# Antibody Fv variants against a DUF7740 domain-containing protein

Target, a DUF7740 domain-containing protein from Caudoviricetes: MDEKEQLVLEYYDCIMTCELSVAMARKFGEYENKALRSCCKMLGKRIKNDSIRRIIKGVQKANYPVGALAKIRREFDEACG

Starting Fv, numbered sequentially along each chain: VH: EVQLVQSGAEVKKPGESLKISCKGSGYRFTFGFLGWVRQMPGKGLEWMGIIFPLLDLIRYSPSFQGQVTISADKSITTAYLQWSSLKASDTAMYYCARSSEYKFDGFAYWGQGTLVTVSS VL: DIVMTQTPLSSPVTLGQPASISCRSSQSLLDDYGDNDLSWLQQRPGQPPRLLIYKASNRASGVPDRFSGSGAGTDFTLKISRVEAEDVGVYYCMQYVQPPLTFGGGTKVEIK

Computed backbone of the complex, before any changes:
């Protein structure tokens, strides 16, 4: 697997993990933005790639993290095709 | 390969405490939810609760709230189910089950089960 | 709570013939993402449950293509196109759209 493909998969994995956290919050009665900020904080401790970590931290710090997540998902989907 | 390995069968008396375990391997423990499921002898499946370690989120079925404690130790990738005082009606098979890391697929992986027998 | 009703309770089937199991929910299982959060599990005698189908129609890894799921909303079906001896066991539907997560009562498939 080449380095670009691995980076794309790792980035997608982070996006999917964040989306899962929002879905779990919705299903189990937690505020979505609060859960997403917590998820981003925990991911930030474990992500090794600097570019991905910076993007995830941007979601964490956003005024509307769920909206920021939706935006990076759209950008990811458009870039892939 | 994802594996969930549960602790061995238990024979207990009413009033005793018990903590059973579910050790996961082959996946990133914190990036999925893990649930506990009861199966009483000859009966169907009952959801007891879940833990989502990434968020430290624990939620119980109303039927089991206050009856058991669900917990995890992330450092050894192990989840626990715990009773402070067992009853004969707690006799059952107990399964742990978990989702895939990034699929919303419910309970994709299951442990082998832990048989708990509570009798006088 | 979402009540999950399975029919039939027991399905004796001649080897090589099809089987069809119904699962009906008391509320829609459609989630906010447009997916039906319904899975089918197989429990062979003496074994733990095994995931067969998720999101109503997606076959889990390693599951033979003779298993298929269909349906939406409140009505779902699991089909086994040609029953084999290894398919004996109890089949459960489970909803994971909202807590508490709930299972159907099970359908026992056996060879007659």
């Amino acid at each position: 697997m080449d380095e670009k493909e691995q980076l794309v998969l790792e980035y997608y994995d982070c996006i999917m993990t964040c989306e899962l956290s929002v879905a779990m919050a919705r299903k189990f009665g937690e505020y979505e933005n609060k859960a997403l900020r917590s998820c981003c904080k925990m991911l930030g401790k474990r992500i090794k790639n600097d570019s991905i970590r910076r993007i995830i931290k941007g979601v964490q710090k956003a005024n509307y993290p769920v909206g920021a997540l939706a935006k990076i998902r759209r950008e990811f989907d458009e870039a892939c095709g | 390969e994802v594996q969930l390995v549960q602790s061995g069968a238990e024979v207990k008396k009413p009033g005793e405490s018990l903590k059973i375990s579910c050790k996961g391997s082959g996946y990133r423990f914190t990036f999925g939810f893990l649930g506990w499921v009861r199966q009483m002898p000859g009966k169907g499946l009952e959801w007891m609760g879940i833990i989502f370690p990434l968020l430290d989120l624990i939620r119980y079925s109303p039927s089991f709230q206050g009856q058991v404690t669900i917990s995890a130790d992330k450092s050894i990738t192990t989840a626990y189910l715990q009773w402070s005082s067992l009853k004969a009606s707690d006799t059952a098979m107990y399964y742990c089950a978990r989702s895939s890391e990034y699929k919303f697929d419910g309970f994709a992986y299951w442990g082998q089960g832990t048989l708990v027998t509570v009798s006088s | 709570d979402i009540v999950m009703t399975q029919t039939p309770l027991s399905s004796p089937v001649t080897l090589g013939q099809p089987a069809s199991i119904s699962c009906r929910s008391s509320q829609s299982l459609l989630d906010d993402y447009g997916d039906n959060d319904l899975s089918w599990l197989q429990q062979r005698p003496g074994q733990p449950p095994r995931l067969l189908i998720y999101k109503a129609s997606n076959r889990a890894s390693g599951v033979p293509d003779r298993f298929s799921g269909s349906g939406a909303g409140t009505d779902f079906t699991l089909k086994i196109s040609r029953v084999e001896a290894e398919d004996v066991g109890v089949y459960y539907c489970m909803q994971y759209v909202q807590p508490p997560l709930t299972f159907g009562g099970g359908t026992k498939v056996e060879i007659k």

All structures and outcomes here were predicted by a model, and binding was never measured.

## Light-chain Y96E

Light-chain Y96, in CDR-L3, made a backbone hydrogen bond to target K27. Glutamate was predicted to be beneficial, and the variant became the template, the design on which further swaps were made. The bond persisted, light-chain V97 lost its own to K27, and heavy-chain L57 reached target M24. Negative charge near the lysine may have helped, although no salt bridge appeared.

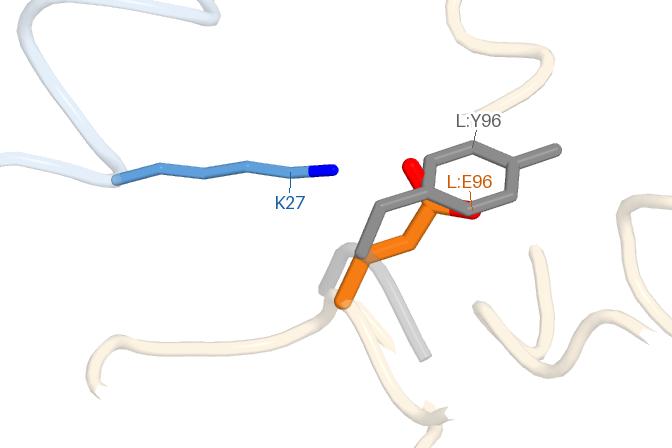
Light-chain Y96E beside target K27, with the old side chain gray, the new one orange and the target blue. The close-ups each come from a single predicted structure, whose polar contacts are dashed; the text follows the consensus of the predictions, so the two can differ.

## Heavy-chain F33Y + light-chain E96I

Heavy-chain F33, in CDR-H1, rested against target M24, while light-chain E96 bonded to target K27. Predicted binding was unchanged, and the template was kept. Y33 still met M24, but I96 only grazed K27. New contacts may have compensated: light-chain D31 paired with K27, and light-chain L101 met target F28.

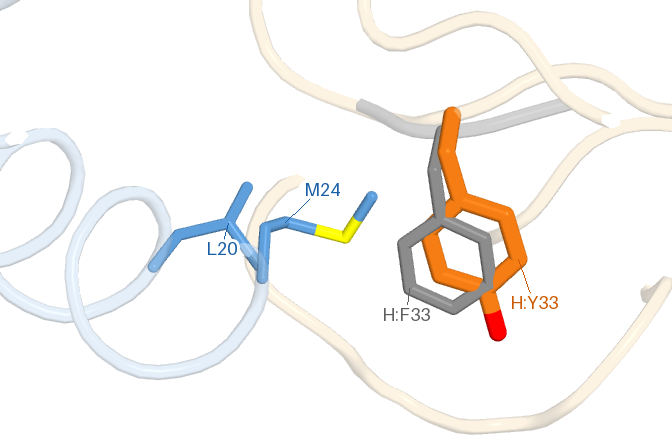
Heavy-chain F33Y with target L20 and M24.

## Heavy-chain T30Q + F33Y + light-chain E96Q

Heavy-chain T30 hydrogen-bonded to target R46, heavy-chain F33 touched target M24, and light-chain E96 bonded to target K27. The combination was predicted to be neutral and was not adopted. Both glutamines only brushed their partners, perhaps offset by Y33 extending to target L20 and light-chain D31 pairing with K27.

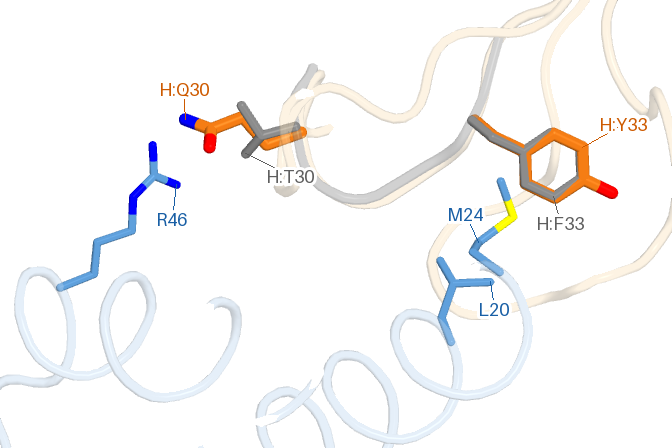
Heavy-chain T30Q + F33Y with target L20, M24 and R46.

## Heavy-chain I50L + Y102E

I50, in CDR-H2, contacted target F28. Y102, in CDR-H3, lay against target D13 and M16 and hydrogen-bonded to D13. This variant was a poorer predicted binder. It could not be placed reliably on the target, so repulsion between E102 and D13 remained only a plausible explanation.

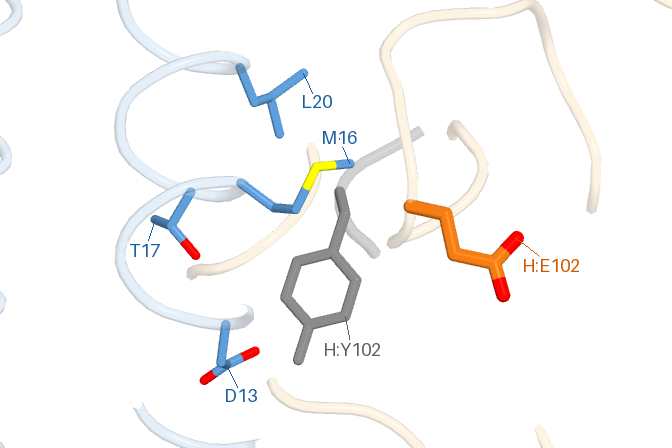
Heavy-chain Y102E, laid onto the template's pose, with target D13, M16, T17 and L20.

## Heavy-chain F31L + R59Y + F104S

F31 touched target T17, L43 and R46, and F104 touched target L20 and A23. R59 lay against target F28, bonded to the target backbone at F28 and G29, and formed a salt bridge with target E30. The swaps were expected to reduce affinity. L31 retained only T17, Y59 kept packing but lost the polar bonds, and S104 traded its packing for a hydrogen bond to target K27. Together, these losses probably outweighed a new salt bridge from light-chain E96 to K27.

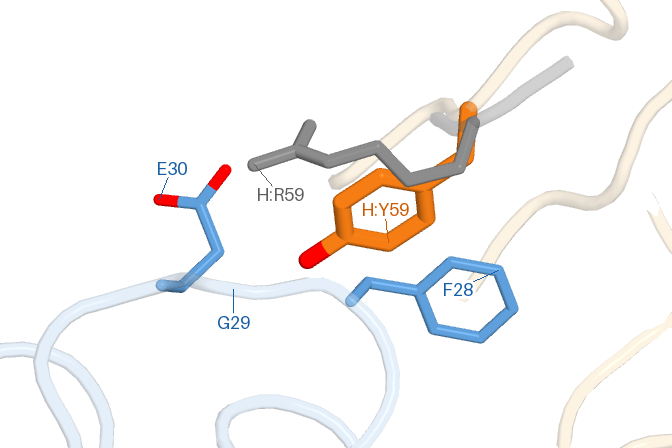
Heavy-chain R59Y with target F28, G29 and E30.

## Heavy-chain F52I + light-chain P99Y

Heavy-chain F52, in CDR-H2, covered target L20, S21 and M24, and light-chain P99, in CDR-L3, met target F28. Predicted binding was much weaker, and no dependable complex emerged. Isoleucine may have covered the helix poorly, or tyrosine may have crowded F28.

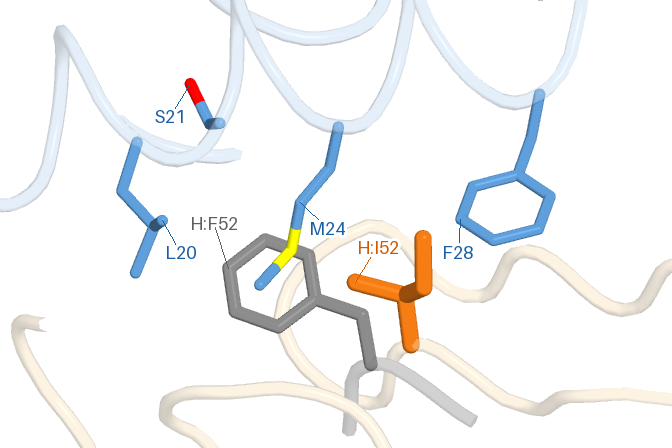
Heavy-chain F52I with target L20, S21, M24 and F28.

## Heavy-chain T30W + Y102H

T30 hydrogen-bonded to target R46, and Y102 engaged target D13 and M16. The pair left predicted binding unchanged and was not kept. W30 lay against target M42 and R46, possibly making up for the lost bond. H102 reproduced the tyrosine's packing and hydrogen bond, suggesting that another ring could serve there.

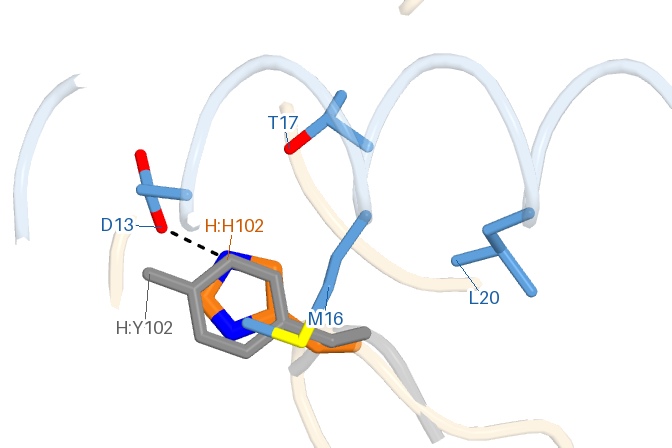
Heavy-chain Y102H with target D13, M16, T17 and L20.

## Heavy-chain F104Y + light-chain P99L

Heavy-chain F104, in CDR-H3, sat against target L20 and A23, and light-chain P99 against target F28. These swaps were predicted to be deleterious. The binder's placement was too uncertain to read contacts from. A hydroxyl on a nonpolar patch and a bulkier residue in CDR-L3 were both possible causes.

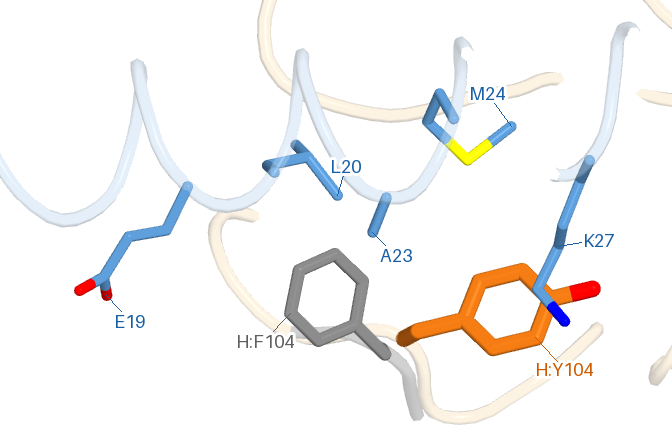
Heavy-chain F104Y with target E19, L20, A23, M24 and K27.

## Heavy-chain L54F + light-chain P99L

Heavy-chain L54, in CDR-H2, touched target C39 and M42, while light-chain P99 touched target F28. Predicted binding was reduced. F54 additionally reached target T17 and L43, and L99 still met F28. However, heavy-chain W47, L55 and L57 lost target F28, S21 and M24, respectively, so the added bulk may have disturbed neighboring packing.

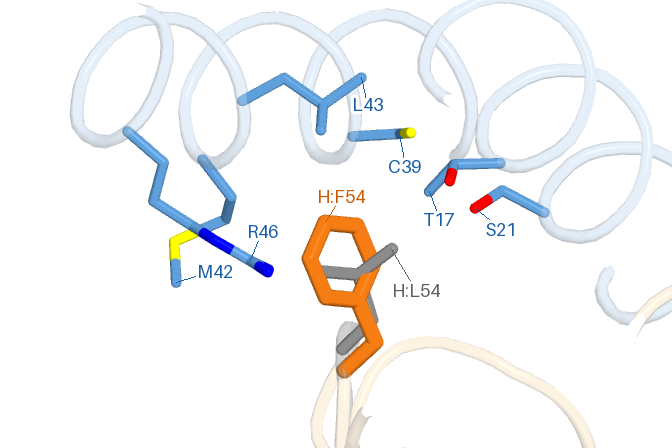
Heavy-chain L54F with target T17, S21, C39, M42, L43 and R46.

## Heavy-chain F33L + I50A + F104R

All three original residues met nonpolar side chains: F33 touched target M24, I50 target F28, and F104 target L20 and A23. The result was a poorer predicted binder. L33 shifted to F28, neither A50 nor R104 held a consistent contact, and light-chain D37 lost its salt bridge to target K27. Thinner hydrophobic coverage and the broken charge pair probably contributed.

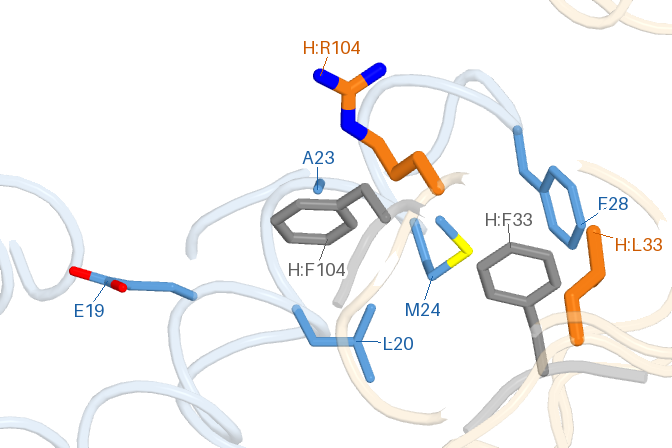
Heavy-chain F33L + F104R with target E19, L20, A23, M24 and F28.

## Heavy-chain F33Y + light-chain Q98V

Heavy-chain F33 contacted target M24, whereas light-chain Q98 had no stable partner on the target. Predicted binding was improved, and both swaps entered the template. Y33 kept M24, V98 made no lasting contact, and heavy-chain F31 lost target R46. The contacts did not explain the gain.

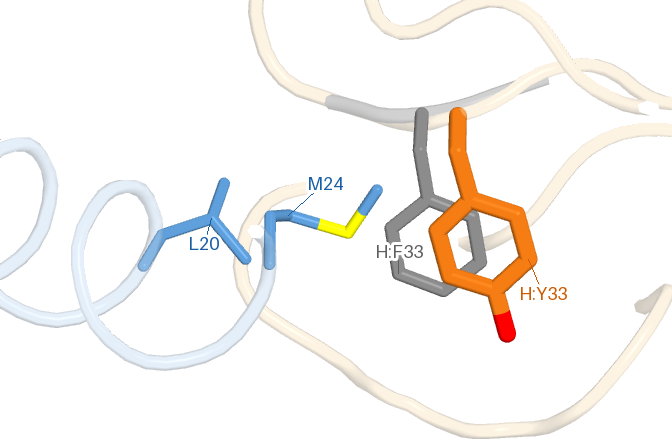
Heavy-chain F33Y with target L20 and M24.

## Heavy-chain S100K + light-chain P99A

Heavy-chain S100, in CDR-H3, had no regular target contact, and light-chain P99 now lay against target K27 and F28. Predicted binding was weaker with these swaps. K100 found no partner, while A99 kept F28 and made a backbone-to-backbone hydrogen bond with K27. Heavy-chain L57 lost target M24, but the cause of the decline was unclear.

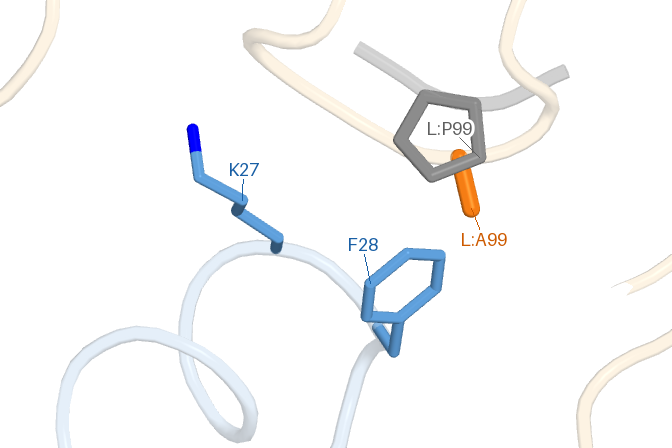
Light-chain P99A with target K27 and F28.

## Heavy-chain F29E + light-chain P99A

Heavy-chain F29, in CDR-H1, made no persistent target contact, while light-chain P99 met target K27 and F28. The pair was predicted to be deleterious. E29 formed a salt bridge with target R46, but A99 touched only F28, and heavy-chain Y102 lost target T17. The new charge pair was apparently insufficient in this setting.

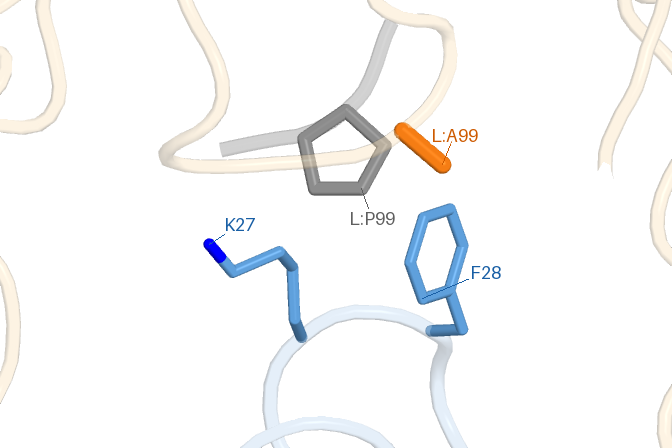
Light-chain P99A with target K27 and F28.

## Heavy-chain F104T + light-chain P99A + P100R

Heavy-chain F104 spanned target L20, A23, M24 and K27. Light-chain P99 touched target K27 and F28, and its neighbor P100 had no stable contact. Together the swaps were expected to enhance affinity, and all three joined the template. T104 touched only K27, A99 kept F28 and bonded to the K27 backbone, and R100 found no partner. Heavy-chain F52 and L57 gained F28, while heavy-chain W47 lost it. The loops may have settled better around K27 and F28, though no single swap could be credited.

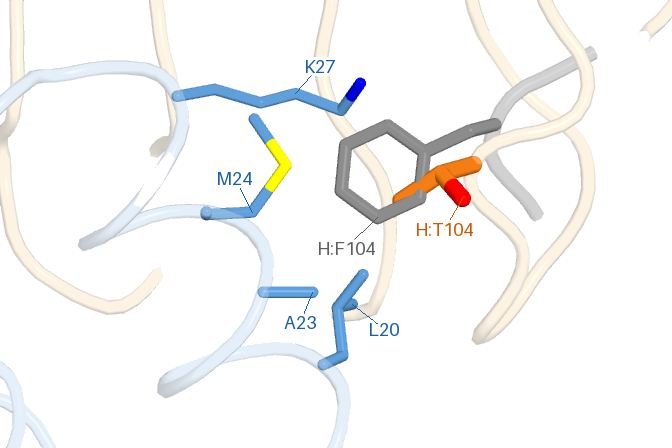
Heavy-chain F104T with target L20, A23, M24 and K27.

## Heavy-chain F29E + S100K

Neither F29 nor S100 consistently touched the target. This variant was a far better predicted binder and became the template. E29 paired with target R46, while K100 still lacked a partner. The salt bridge may have helped, but each swap had earlier appeared in a poorer variant, suggesting that the benefit depended on combining them or on the altered CDR-H3 and CDR-L3.

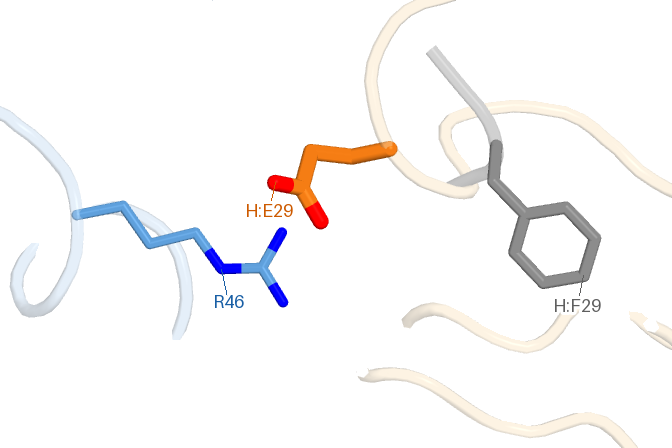
Heavy-chain F29E with target R46, the old binder laid onto the new pose.

## Heavy-chain F52Y + L57Y + light-chain D37L

Heavy-chain F52 covered target L20, S21, M24 and F28, and heavy-chain L57 met target F28 and E30. Light-chain D37 formed a salt bridge with target K27. Predicted binding was greatly reduced, and the model gave no trustworthy arrangement. Leucine could not supply that salt bridge, and the tyrosines may have crowded the CDR-H2 contacts.

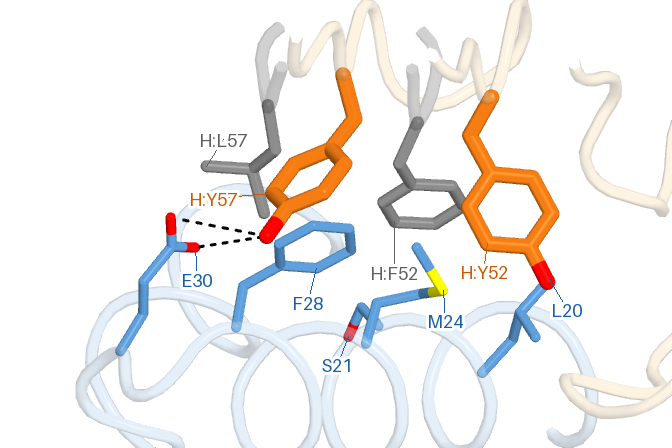
Heavy-chain F52Y + L57Y with target L20, S21, M24, F28 and E30.

## Heavy-chain Y102F

Y102 rested on target D13, M16 and T17 and hydrogen-bonded to D13. Removing its hydroxyl was predicted to be neutral, so the template kept tyrosine. F102 lost the bond but preserved the packing, which suggested that the ring mattered more.

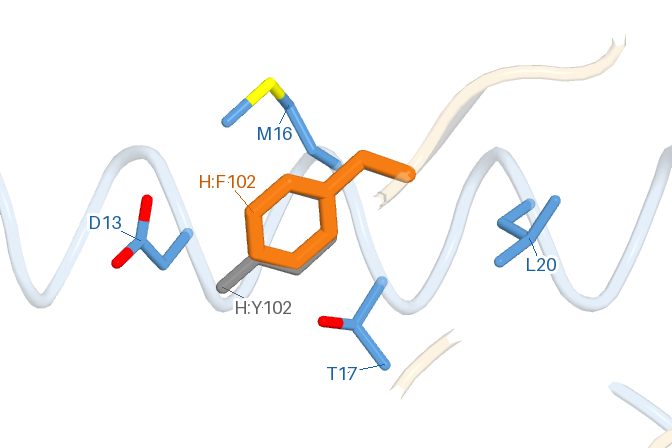
Heavy-chain Y102F with target D13, M16, T17 and L20.

## Heavy-chain F29E + F33Y + S100K + F104T + light-chain Y96E + Q98V + P99A + P100R

The best design carried these swaps, and its predicted binding was far stronger than that of the starting Fv. Its interface was modelled with confidence.

Final sequence: VH: EVQLVQSGAEVKKPGESLKISCKGSGYRETFGYLGWVRQMPGKGLEWMGIIFPLLDLIRYSPSFQGQVTISADKSITTAYLQWSSLKASDTAMYYCARSKEYKTDGFAYWGQGTLVTVSS VL: DIVMTQTPLSSPVTLGQPASISCRSSQSLLDDYGDNDLSWLQQRPGQPPRLLIYKASNRASGVPDRFSGSGAGTDFTLKISRVEAEDVGVYYCMQEVVARLTFGGGTKVEIK

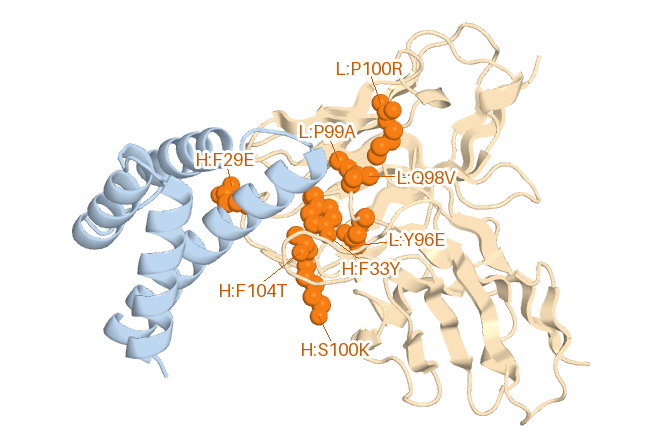
The final complex, with the target pale blue, the binder pale orange and the changed side chains as orange spheres.

## What the predictions favored

The predictions favored hydrophobic coverage of the target helix bearing T17, L20, M24 and F28. This came from aromatic rings at heavy-chain 31, 33 and 52 and aliphatic side chains at heavy-chain 50 and 57. Heavy-chain L54 and L55 covered the target stretch from A35 to M42. At heavy-chain 102, tyrosine, phenylalanine and histidine all appeared to suit target D13 and M16.

Around this core, the favored design matched charges: heavy-chain R28 with target D13, heavy-chain E29 with target R46, and light-chain D37 with target K27. Heavy-chain R59 and light-chain A99 bonded to the target backbone, and glutamate was preferred to tyrosine at light-chain 96. Small residues at heavy-chain 104 and light-chain 99 were favored only in a particular combination, as were heavy-chain E29 and K100.

The predictions disfavored variants that replaced heavy-chain I50, F52, L54 or R59, removed light-chain D37, put an acid at heavy-chain 102, or enlarged light-chain 99. Each of those swaps came with others, so their individual costs remained uncertain.